The starting design is a 72-residue minibinder that lays its first and third helices against an HNH endonuclease from Anaerotignum. All structures and outcomes here are computed rather than measured, so the effects on binding are predictions that no experiment has tested.

Target sequence: MADSYTTLNTMLMANHIPPETAEQIICDTLRFLQFQSICDTLRADRNKYIRWLSLSRQMLHPAEFAREITKNLCHCRLDEESYHLMGKWLLAFFRKKDYRVIYPQKIRTDLLHQQHCHCAICNELITDHAELDHIIPWKYVGDELDNNLQLLCFTCNRSKKASPLYQLQMLLRTGKAWSQTPA

Starting design: MNEEEKEIKRYEFLFEFLKYMVKINKSNKKEDREKLKEEGRKLIKEAEKFGKENGSPEYLKRAIKRFKLFLE

Modelled complex:
């Protein structure tokens, strides 16, 4: 892990990734890691799961719920945008179903257009036969989270599930996912 | 120090912050977390000093602010 971060820093400089982009990727990674930690804790302890599910139903504001559960389970403090995002993810986590939604072909076509025919991670050219992937993993939020789908090439799809930092690593190898500048 | 060396150092701070936040998140013992947090606060002081002496772009200011909040 420590050696991986030193290698990552070297790759960032070698690929000229804009530092604001690197900072945002780090921010998003931390948000997901905190969310993952909370979900894993709740799945490991039924009494905690029941208590926090009950509190989620009583609280009107998802960001306030996220703040409270992070304070209690993670012993850290995050910014307000993080609580807003995590609140949405936590609601989806509690509402997750045991079955997958089957998406119509139009969803793939729309995503391909939005992604300009490029893989969301490595930015290689793809078609509408590319792999449909959940940005926040299905195992945590199922299909309960809006705008949570992306298209990945075969290679990235196979490799993403191996690491929560995979998207960051692939971005740094290619340098392409963040190089799209409007003319 | 030239501008390229300064930018390398700024990137190093960003990834050192991430390294500490990941270690703290994975730590199971309060005592270990508090030791890591104290180390993180020293790193913040180093980053602030570097920024004062060499310039602190907005991305570095945001990263420092976020890390400070995390360590509270």
């Amino acid at each position: 892990m420590a050696d991986s971060y030193t290698t990552l820093n070297t790759m960032l400089m070698a690929n000229h990734i804009p530092p604001e982009t690197a900072e945002q990727i780090i921010c998003d990674t931390l948000r997901f890691l905190q969310f993952q930690s909370i979900c894993d804790t709740l799945r490991a302890d039924r009494n905690k799961y029941i208590r926090w599910l009950s509190l989620s139903r009583q609280m009107l504001h998802p960001a306030e719920f996220a703040r409270e559960i992070t304070k209690n389970l993670c012993h850290c403090r995050l910014d307000e945008e993080s609580y807003h995002l995590m609140g949405k993810w936590l609601l989806a986590f509690f509402r997750k179903k045991d079955y997958r939604v089957i998406y119509p072909q139009k969803i793939r076509t729309d995503l391909l257009h939005q992604q300009h025919c490029h893989c969301a991670i490595c930015n290689e050219l793809i078609t509408d036969h590319a792999e449909l992937d959940h940005i926040i993993p299905w195992k945590y939020v199922g299909d309960e989270l809006d705008n949570n789908l992306q298209l990945l090439c075969f290679t990235c799809n196979r490799s993403k599930k191996a690491s929560p930092l995979y998207q960051l690593q692939m971005l740094l190898r290619t340098g392409k996912a963040w190089s799209q500048t409007p003319a | 120090m030239n501008e390229e060396e300064k930018e390398i150092k700024r990137y190093e701070f960003l990834f050192e912050f991430l390294k500490y936040m990941v270690k703290i998140n994975k730590s199971n013992k309060k005592e270990d977390r508090e030791k890591l947090k104290e180390e993180g606060r020293k790193l913040i002081k180093e980053a602030e000093k570097f920024g004062k002496e060499n310039g602190s772009p907005e991305y570095l200011k945001r990263a420092i602010k976020r890390f400070k909040l995390f360590l509270e």

On the binder's first helix, Tyr11, Phe15 and Leu18 cover a largely nonpolar patch that includes the target's Tyr5, Leu8, Leu12, Ile26 and Leu30. On its third helix, Tyr59, Arg62 and Arg66 meet the target's acidic Glu23, while Leu69, Phe70 and Glu72 reach the target loop running from His75 to Asp79. Every change is made to the binder, and each trial is compared with the working design, the best one so far.

## Trial 1: positions 11 and 12

Changing tyrosine 11 to threonine and glutamate 12 to aspartate gives a design that ranks better. Tyr11 lay against the target's Leu12, Met13 and Pro19 and hydrogen-bonded to the backbone of Ile17. The smaller threonine keeps only Leu12 and Pro19, but both new residues hydrogen-bond to the target's Asn9, which Glu12 only grazed. Short polar side chains may suit that amide, though neither change can be credited alone. Both enter the working design.

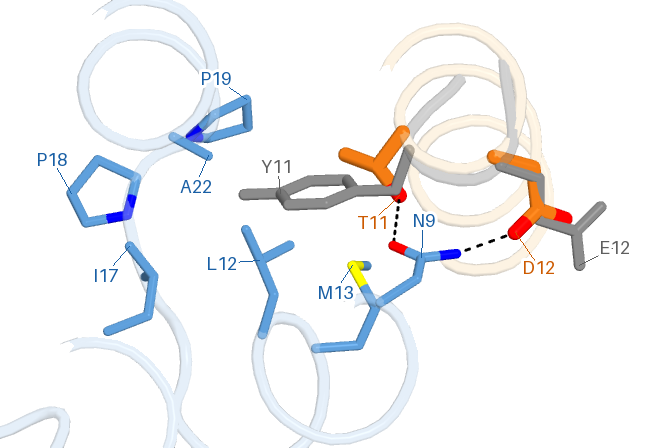
Tyrosine 11 to threonine and glutamate 12 to aspartate near target Asn9, Leu12 and Pro19, with old side chains gray, new ones orange and target residues blue. Only one of the repeated predictions is pictured each time, with dashes for its possible hydrogen bonds; the text follows the consensus of the predictions, so the two can differ.

## Trial 2: position 22

With valine 22 changed to phenylalanine, the design ranks worse. Valine hardly reached the target's Tyr5 and Leu33, whereas the ring rests on Met1 and Leu33. The added contact does not explain the loss, and valine stays.

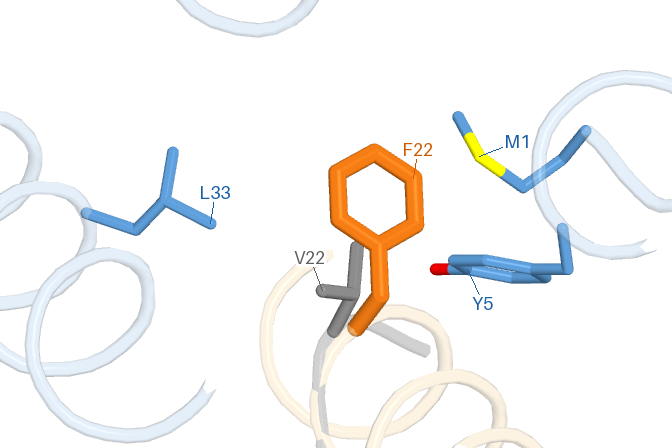
Valine 22 to phenylalanine, beside target Met1, Tyr5 and Leu33.

## Trial 3: positions 18 and 66

Leucine 18 to lysine, together with arginine 66 to tyrosine, is computed to be strongly unfavorable. The variant cannot be placed reliably on the target. Leu18 covered the target's Tyr5 and Ile26, and Arg66 formed salt bridges with Glu23 and Asp79. Adding charge to a nonpolar patch and removing it beside acids could each be costly. Neither change is kept.

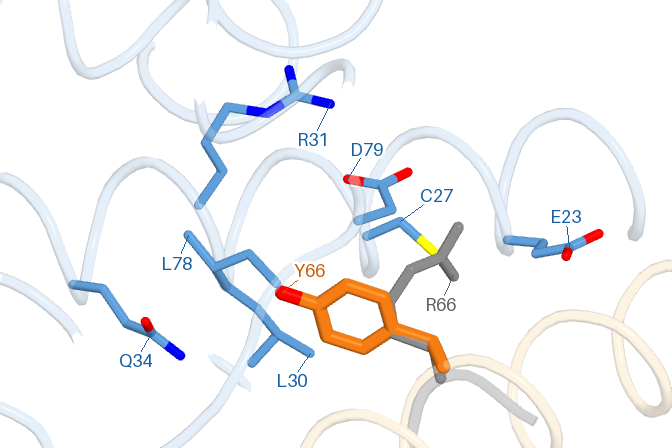
Arginine 66 to tyrosine, near target Glu23, Cys27, Arg31 and Asp79.

## Trial 4: position 14

The change of leucine 14 to aspartate ranks higher. The side chain's contact shifts from the target's Glu23 to Ile26, and the binder's Arg62 now lies against Glu23, while Thr11 loses its hydrogen bond to Asn9. Aspartate is an unusual partner for isoleucine, so the benefit may be indirect, perhaps from leaving Arg62 more room. Asp14 is carried forward.

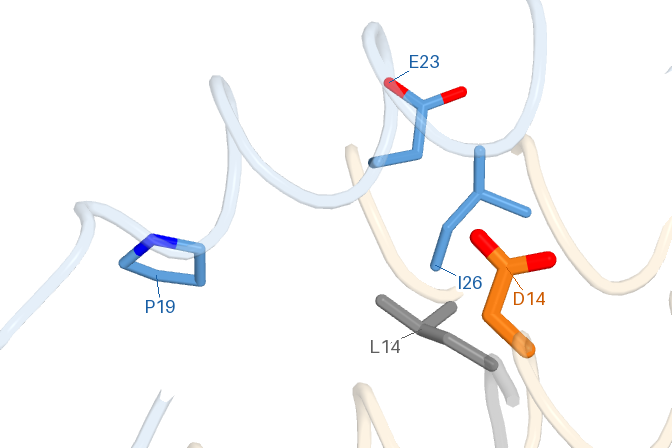
Leucine 14 to aspartate, with target Pro19, Glu23 and Ile26.

## Trial 5: positions 69 and 72

A variant with leucine 69 to phenylalanine and glutamate 72 to aspartate ranks far lower. Leucine fitted against the target's Arg77, Leu78 and Asp79, but the ring touches only Arg77, and the binder's Tyr59 loses contact with Glu23. Since Asp72 preserves the salt bridge to Arg77, the ring is the likelier cause. Both changes are dropped.

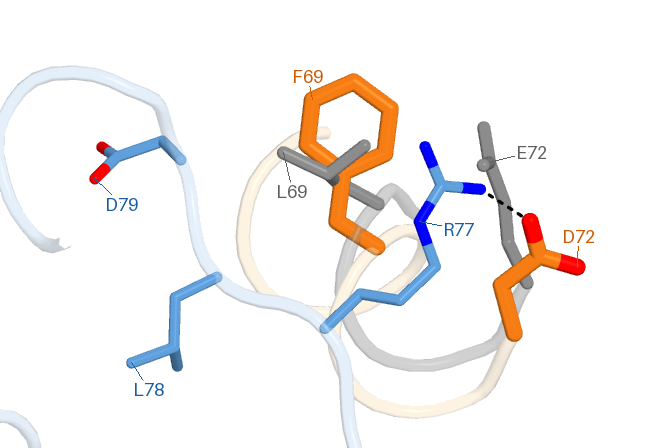
Leucine 69 to phenylalanine and glutamate 72 to aspartate, beside target Arg77, Leu78 and Asp79.

## Trial 6: positions 14 and 15

Aspartate 14 to isoleucine with phenylalanine 15 to aspartate ranks much worse, leaving no dependable model of the complex. Asp14 touched the target's Ile26, and Phe15 sat among Leu8, Asn9, Leu12 and Ile26. Burying a carboxylate there would strip it of water with little in return, a plausible cause, though position 14 may contribute. The working design stands.

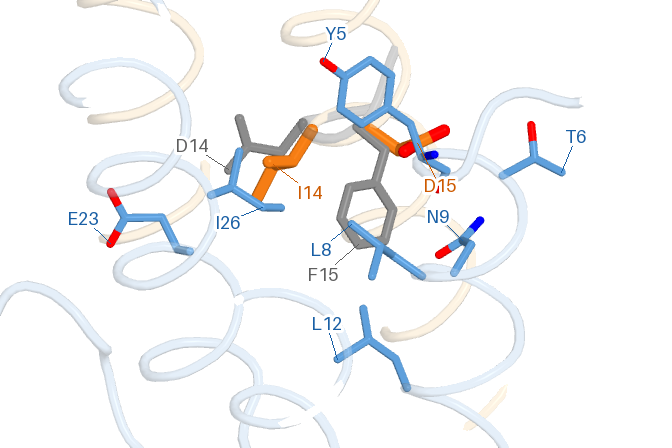
Phenylalanine 15 to aspartate and aspartate 14 to isoleucine, laid onto the earlier design's pose near target Leu8, Leu12 and Ile26.

## Trial 7: positions 11 and 15

Pairing threonine 11 to valine with phenylalanine 15 to glutamate is computed to be highly unfavorable. Again the binder's placement is uncertain. Thr11 only skimmed the target, and valine is similar in shape, so suspicion falls on another acid replacing the ring beside the target's Leu8, Leu12 and Ile26. The pair is discarded.

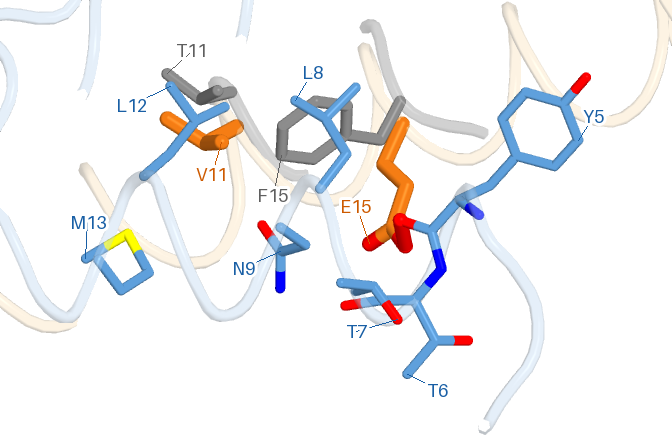
Phenylalanine 15 to glutamate and threonine 11 to valine, near target Tyr5, Leu8, Asn9 and Leu12.

## Trial 8: position 69

On its own, leucine 69 to tyrosine ranks far worse. Like phenylalanine, tyrosine retains the target's Arg77 but gives up Leu78 and Asp79, and the binder's Tyr59 loses Glu20 and Glu23. A large ring here may unseat the third helix along its length. Leucine remains.

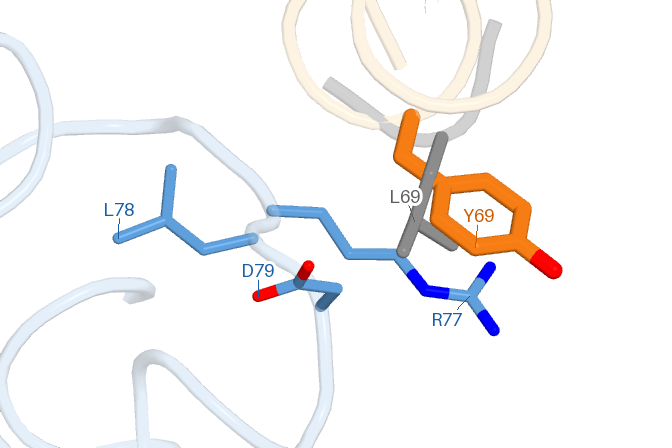
Leucine 69 to tyrosine, against target Arg77, Leu78 and Asp79.

## Trial 9: position 33

Changing arginine 33 to tyrosine leaves the ranking about the same. From the second helix, arginine brushed the target's His75, and tyrosine sits more fully against it. This peripheral contact appears to matter little, and arginine is retained.

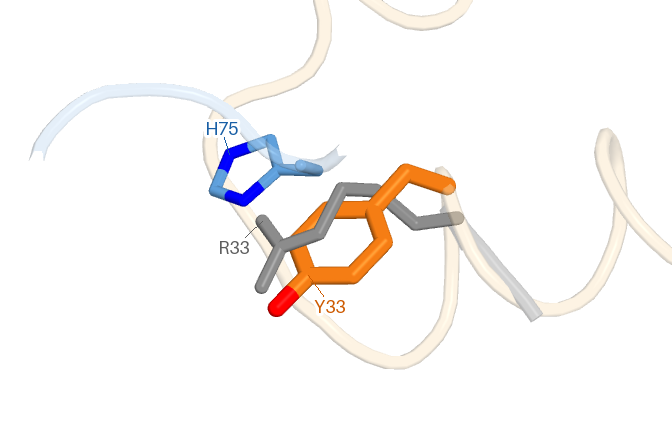
Arginine 33 to tyrosine, next to target His75.

## Trial 10: positions 14 and 59

The combination of aspartate 14 to isoleucine and tyrosine 59 to histidine ranks much lower. Histidine keeps tyrosine's partners, the target's Pro19, Glu20 and Glu23. Ile14 touches Glu23 as well as Ile26, and the binder's Arg62 no longer packs against Glu23. The binder's Arg66 gains a salt bridge to Asp79 but approaches the like-charged Arg31. Disturbance around Glu23 may be responsible, through either change, and neither is adopted.

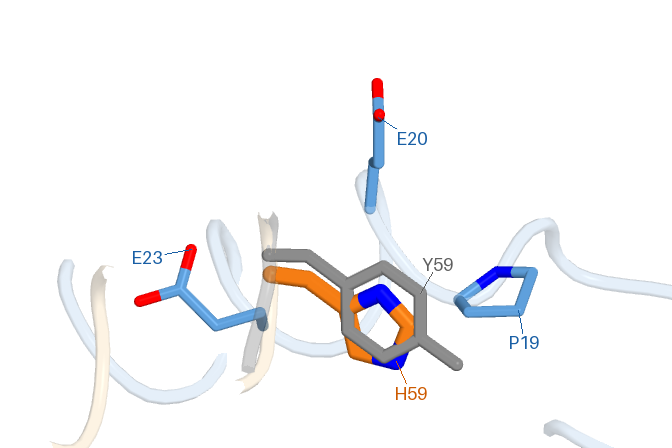
Tyrosine 59 to histidine, over target Pro19, Glu20 and Glu23.

## Trial 11: positions 18 and 22

Leucine 18 to isoleucine plus valine 22 to isoleucine is computed to be very unfavorable, and no convincing arrangement of the complex emerges. Leu18 spanned the target's Tyr5, Ile26 and Leu30, with Val22 also on Tyr5. Both changes preserve nonpolar character, so shape may be the problem: isoleucine branches closer to the backbone than leucine and is larger than valine. Both are set aside.

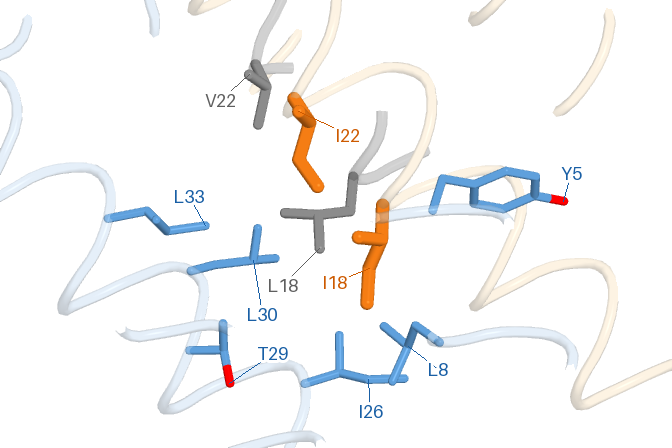
Leucine 18 to isoleucine and valine 22 to isoleucine, near target Tyr5, Ile26, Leu30 and Leu33.

## Trial 12: positions 8 and 14

With isoleucine 8 to lysine and aspartate 14 to isoleucine, the design ranks far lower. Lysine nearly loses the target's Met13, which Ile8 covered, while Ile14 stays on Ile26. The binder's Arg66 gains a salt bridge to Asp79, but Leu18 leaves Leu30, and Tyr59 and Arg62 lose their packing on Glu23. Ile14 has now appeared in three large losses, always with another change, so it is only a suspect. Nothing is carried forward.

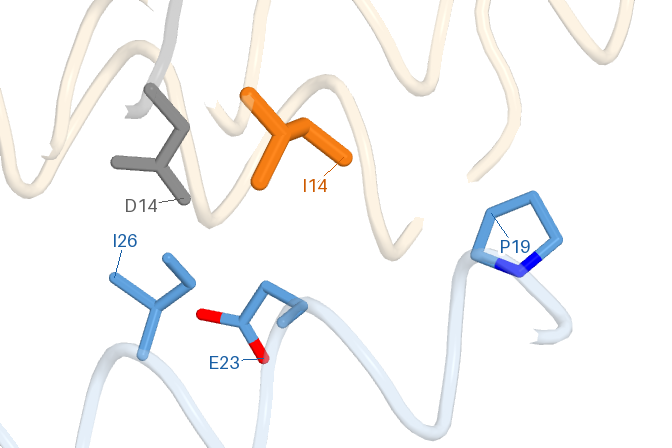
Aspartate 14 to isoleucine, with target Pro19, Glu23 and Ile26.

## Trial 13: position 59

Tyrosine 59 to leucine ranks much worse. Leucine still meets the target's Pro19 and Glu23 but misses Glu20, and the binder's Arg62 loses its packing on Glu23. A new contact between the binder's Val22 and the target's Met1 evidently does not compensate. The broad ring may help seat this part of the helix, and it stays.

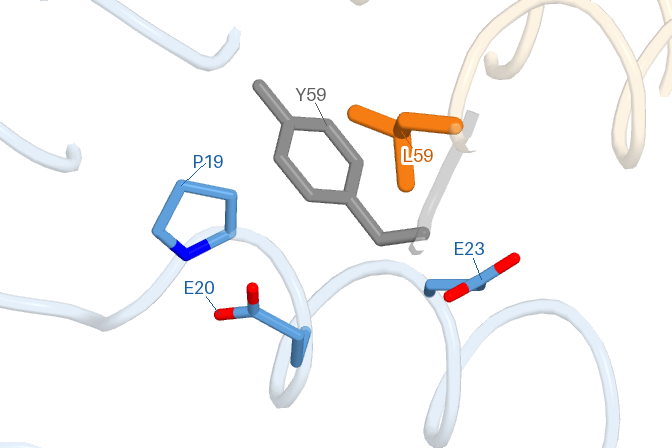
Tyrosine 59 to leucine, beside target Pro19, Glu20 and Glu23.

## Trial 14: positions 11 and 69

Changing threonine 11 to tyrosine and leucine 69 to isoleucine is computed to be strongly unfavorable. The model yields no trustworthy placement. The starting design accommodated Tyr11, which hints that the trouble is altering leucine's fit against the target's Arg77, Leu78 and Asp79, although tyrosine now has different neighbors. The working design is unchanged.

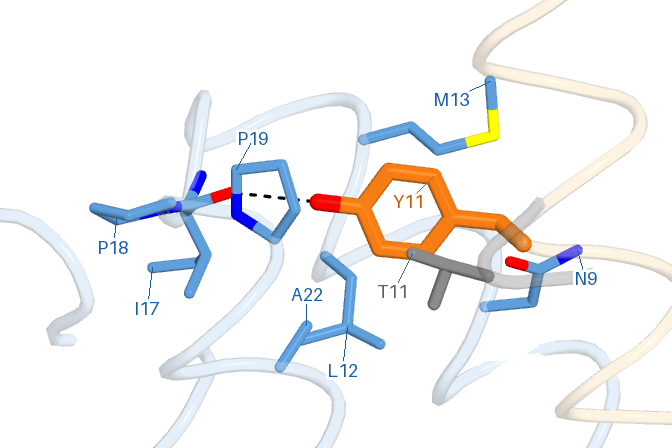
Threonine 11 to tyrosine, near target Asn9, Leu12, Met13 and Pro19.

## Trial 15: positions 59 and 70

Tyrosine 59 to isoleucine with phenylalanine 70 to tyrosine ranks roughly level with the working design. Ile59 misses the target's Glu20, as leucine did. Tyr70 keeps the target's Cys76 and Leu78, adds Leu30 and hydrogen-bonds to Gln34, but loses the backbone hydrogen bond to Arg77. The binder's Asp12 also loses its bond to Asn9, and Arg62 its packing on Glu23. A gain at position 70 may be offsetting a loss at 59. Neither change is kept.

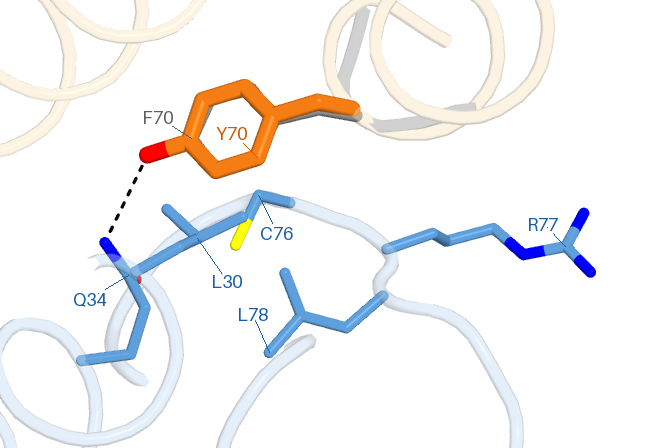
Phenylalanine 70 to tyrosine, among target Leu30, Gln34, Cys76, Arg77 and Leu78.

## Trial 16: positions 11 and 15

The design with threonine 11 to glutamine and phenylalanine 15 to isoleucine ranks lower. Gln11 hydrogen-bonds to the target's Asn9, but Ile15 keeps only Asn9 and Ile26, giving up Leu8 and Leu12. The binder's Asp14 also comes close to the like-charged Glu23. Isoleucine seems better tolerated at position 15 than an acid, yet too small to fill the site. Both changes are dropped.

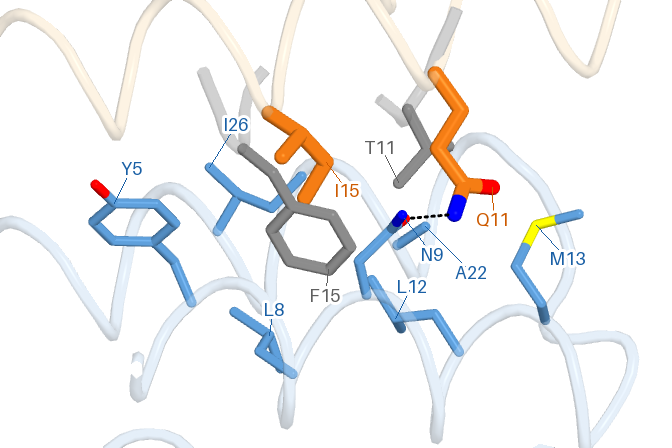
Phenylalanine 15 to isoleucine and threonine 11 to glutamine, near target Leu8, Asn9, Leu12 and Ile26.

## Trial 17: positions 8 and 70

Isoleucine 8 to valine together with phenylalanine 70 to tyrosine ranks better. Valine maintains the contact with the target's Met13. Tyr70 again adds Leu30 and a hydrogen bond to Gln34, now while preserving the backbone bond to Arg77, and the binder's Asn25 gains a hydrogen bond to Ser37. A ring tipped with a hydroxyl plausibly suits this mixed polar and nonpolar site, though valine's share is unknown. Both changes are kept.

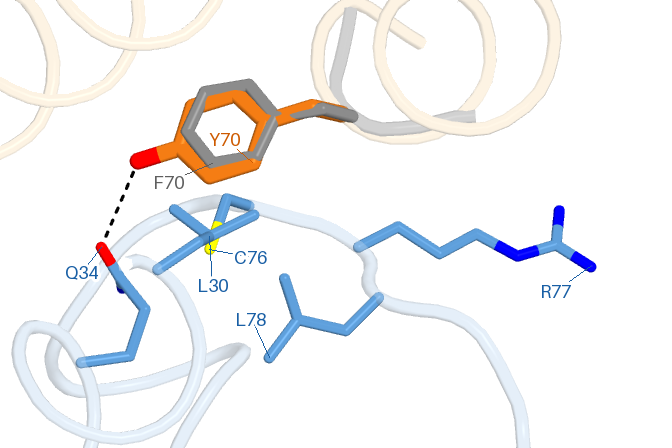
Phenylalanine 70 to tyrosine, with target Leu30, Gln34, Cys76, Arg77 and Leu78.

The design from trial 17 is the best overall. It carries Val8, Thr11, Asp12, Asp14 and Tyr70, ranks far better than the start, and has a confidently predicted interface.

Final design: MNEEEKEVKRTDFDFEFLKYMVKINKSNKKEDREKLKEEGRKLIKEAEKFGKENGSPEYLKRAIKRFKLYLE

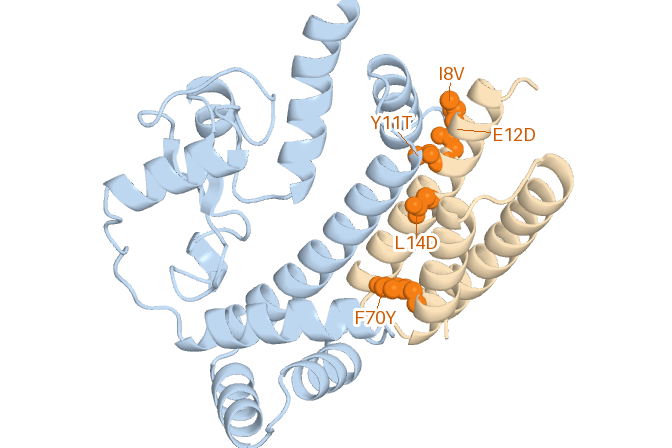
The final complex, with the target pale blue, the binder pale orange and side chains that differ from the start as orange spheres.

On the binder's first helix, the predictions favor a nonpolar core of Phe15 and Leu18 over the target's Tyr5, Leu8, Leu12, Ile26 and Leu30. Around it they favor modest side chains: nonpolar at 8 and 22, short and polar at 11 and 12 near the target's Asn9, and aspartate at 14. On the third helix they favor Tyr59 over the target's Pro19, Glu20 and Glu23, with Arg62 and Arg66 pairing with Glu23. Against the target's loop, they favor leucine at 69, an aromatic ring at 70, probably tyrosine to reach Gln34, and an acid at 72 facing Arg77.

The clearest things to avoid, each modeled alone, are tyrosine at 69, leucine at 59 and phenylalanine at 22. Paired changes also argue, less firmly, against charge at 8, 15 or 18 and isoleucine at 14, 15, 18 or 69.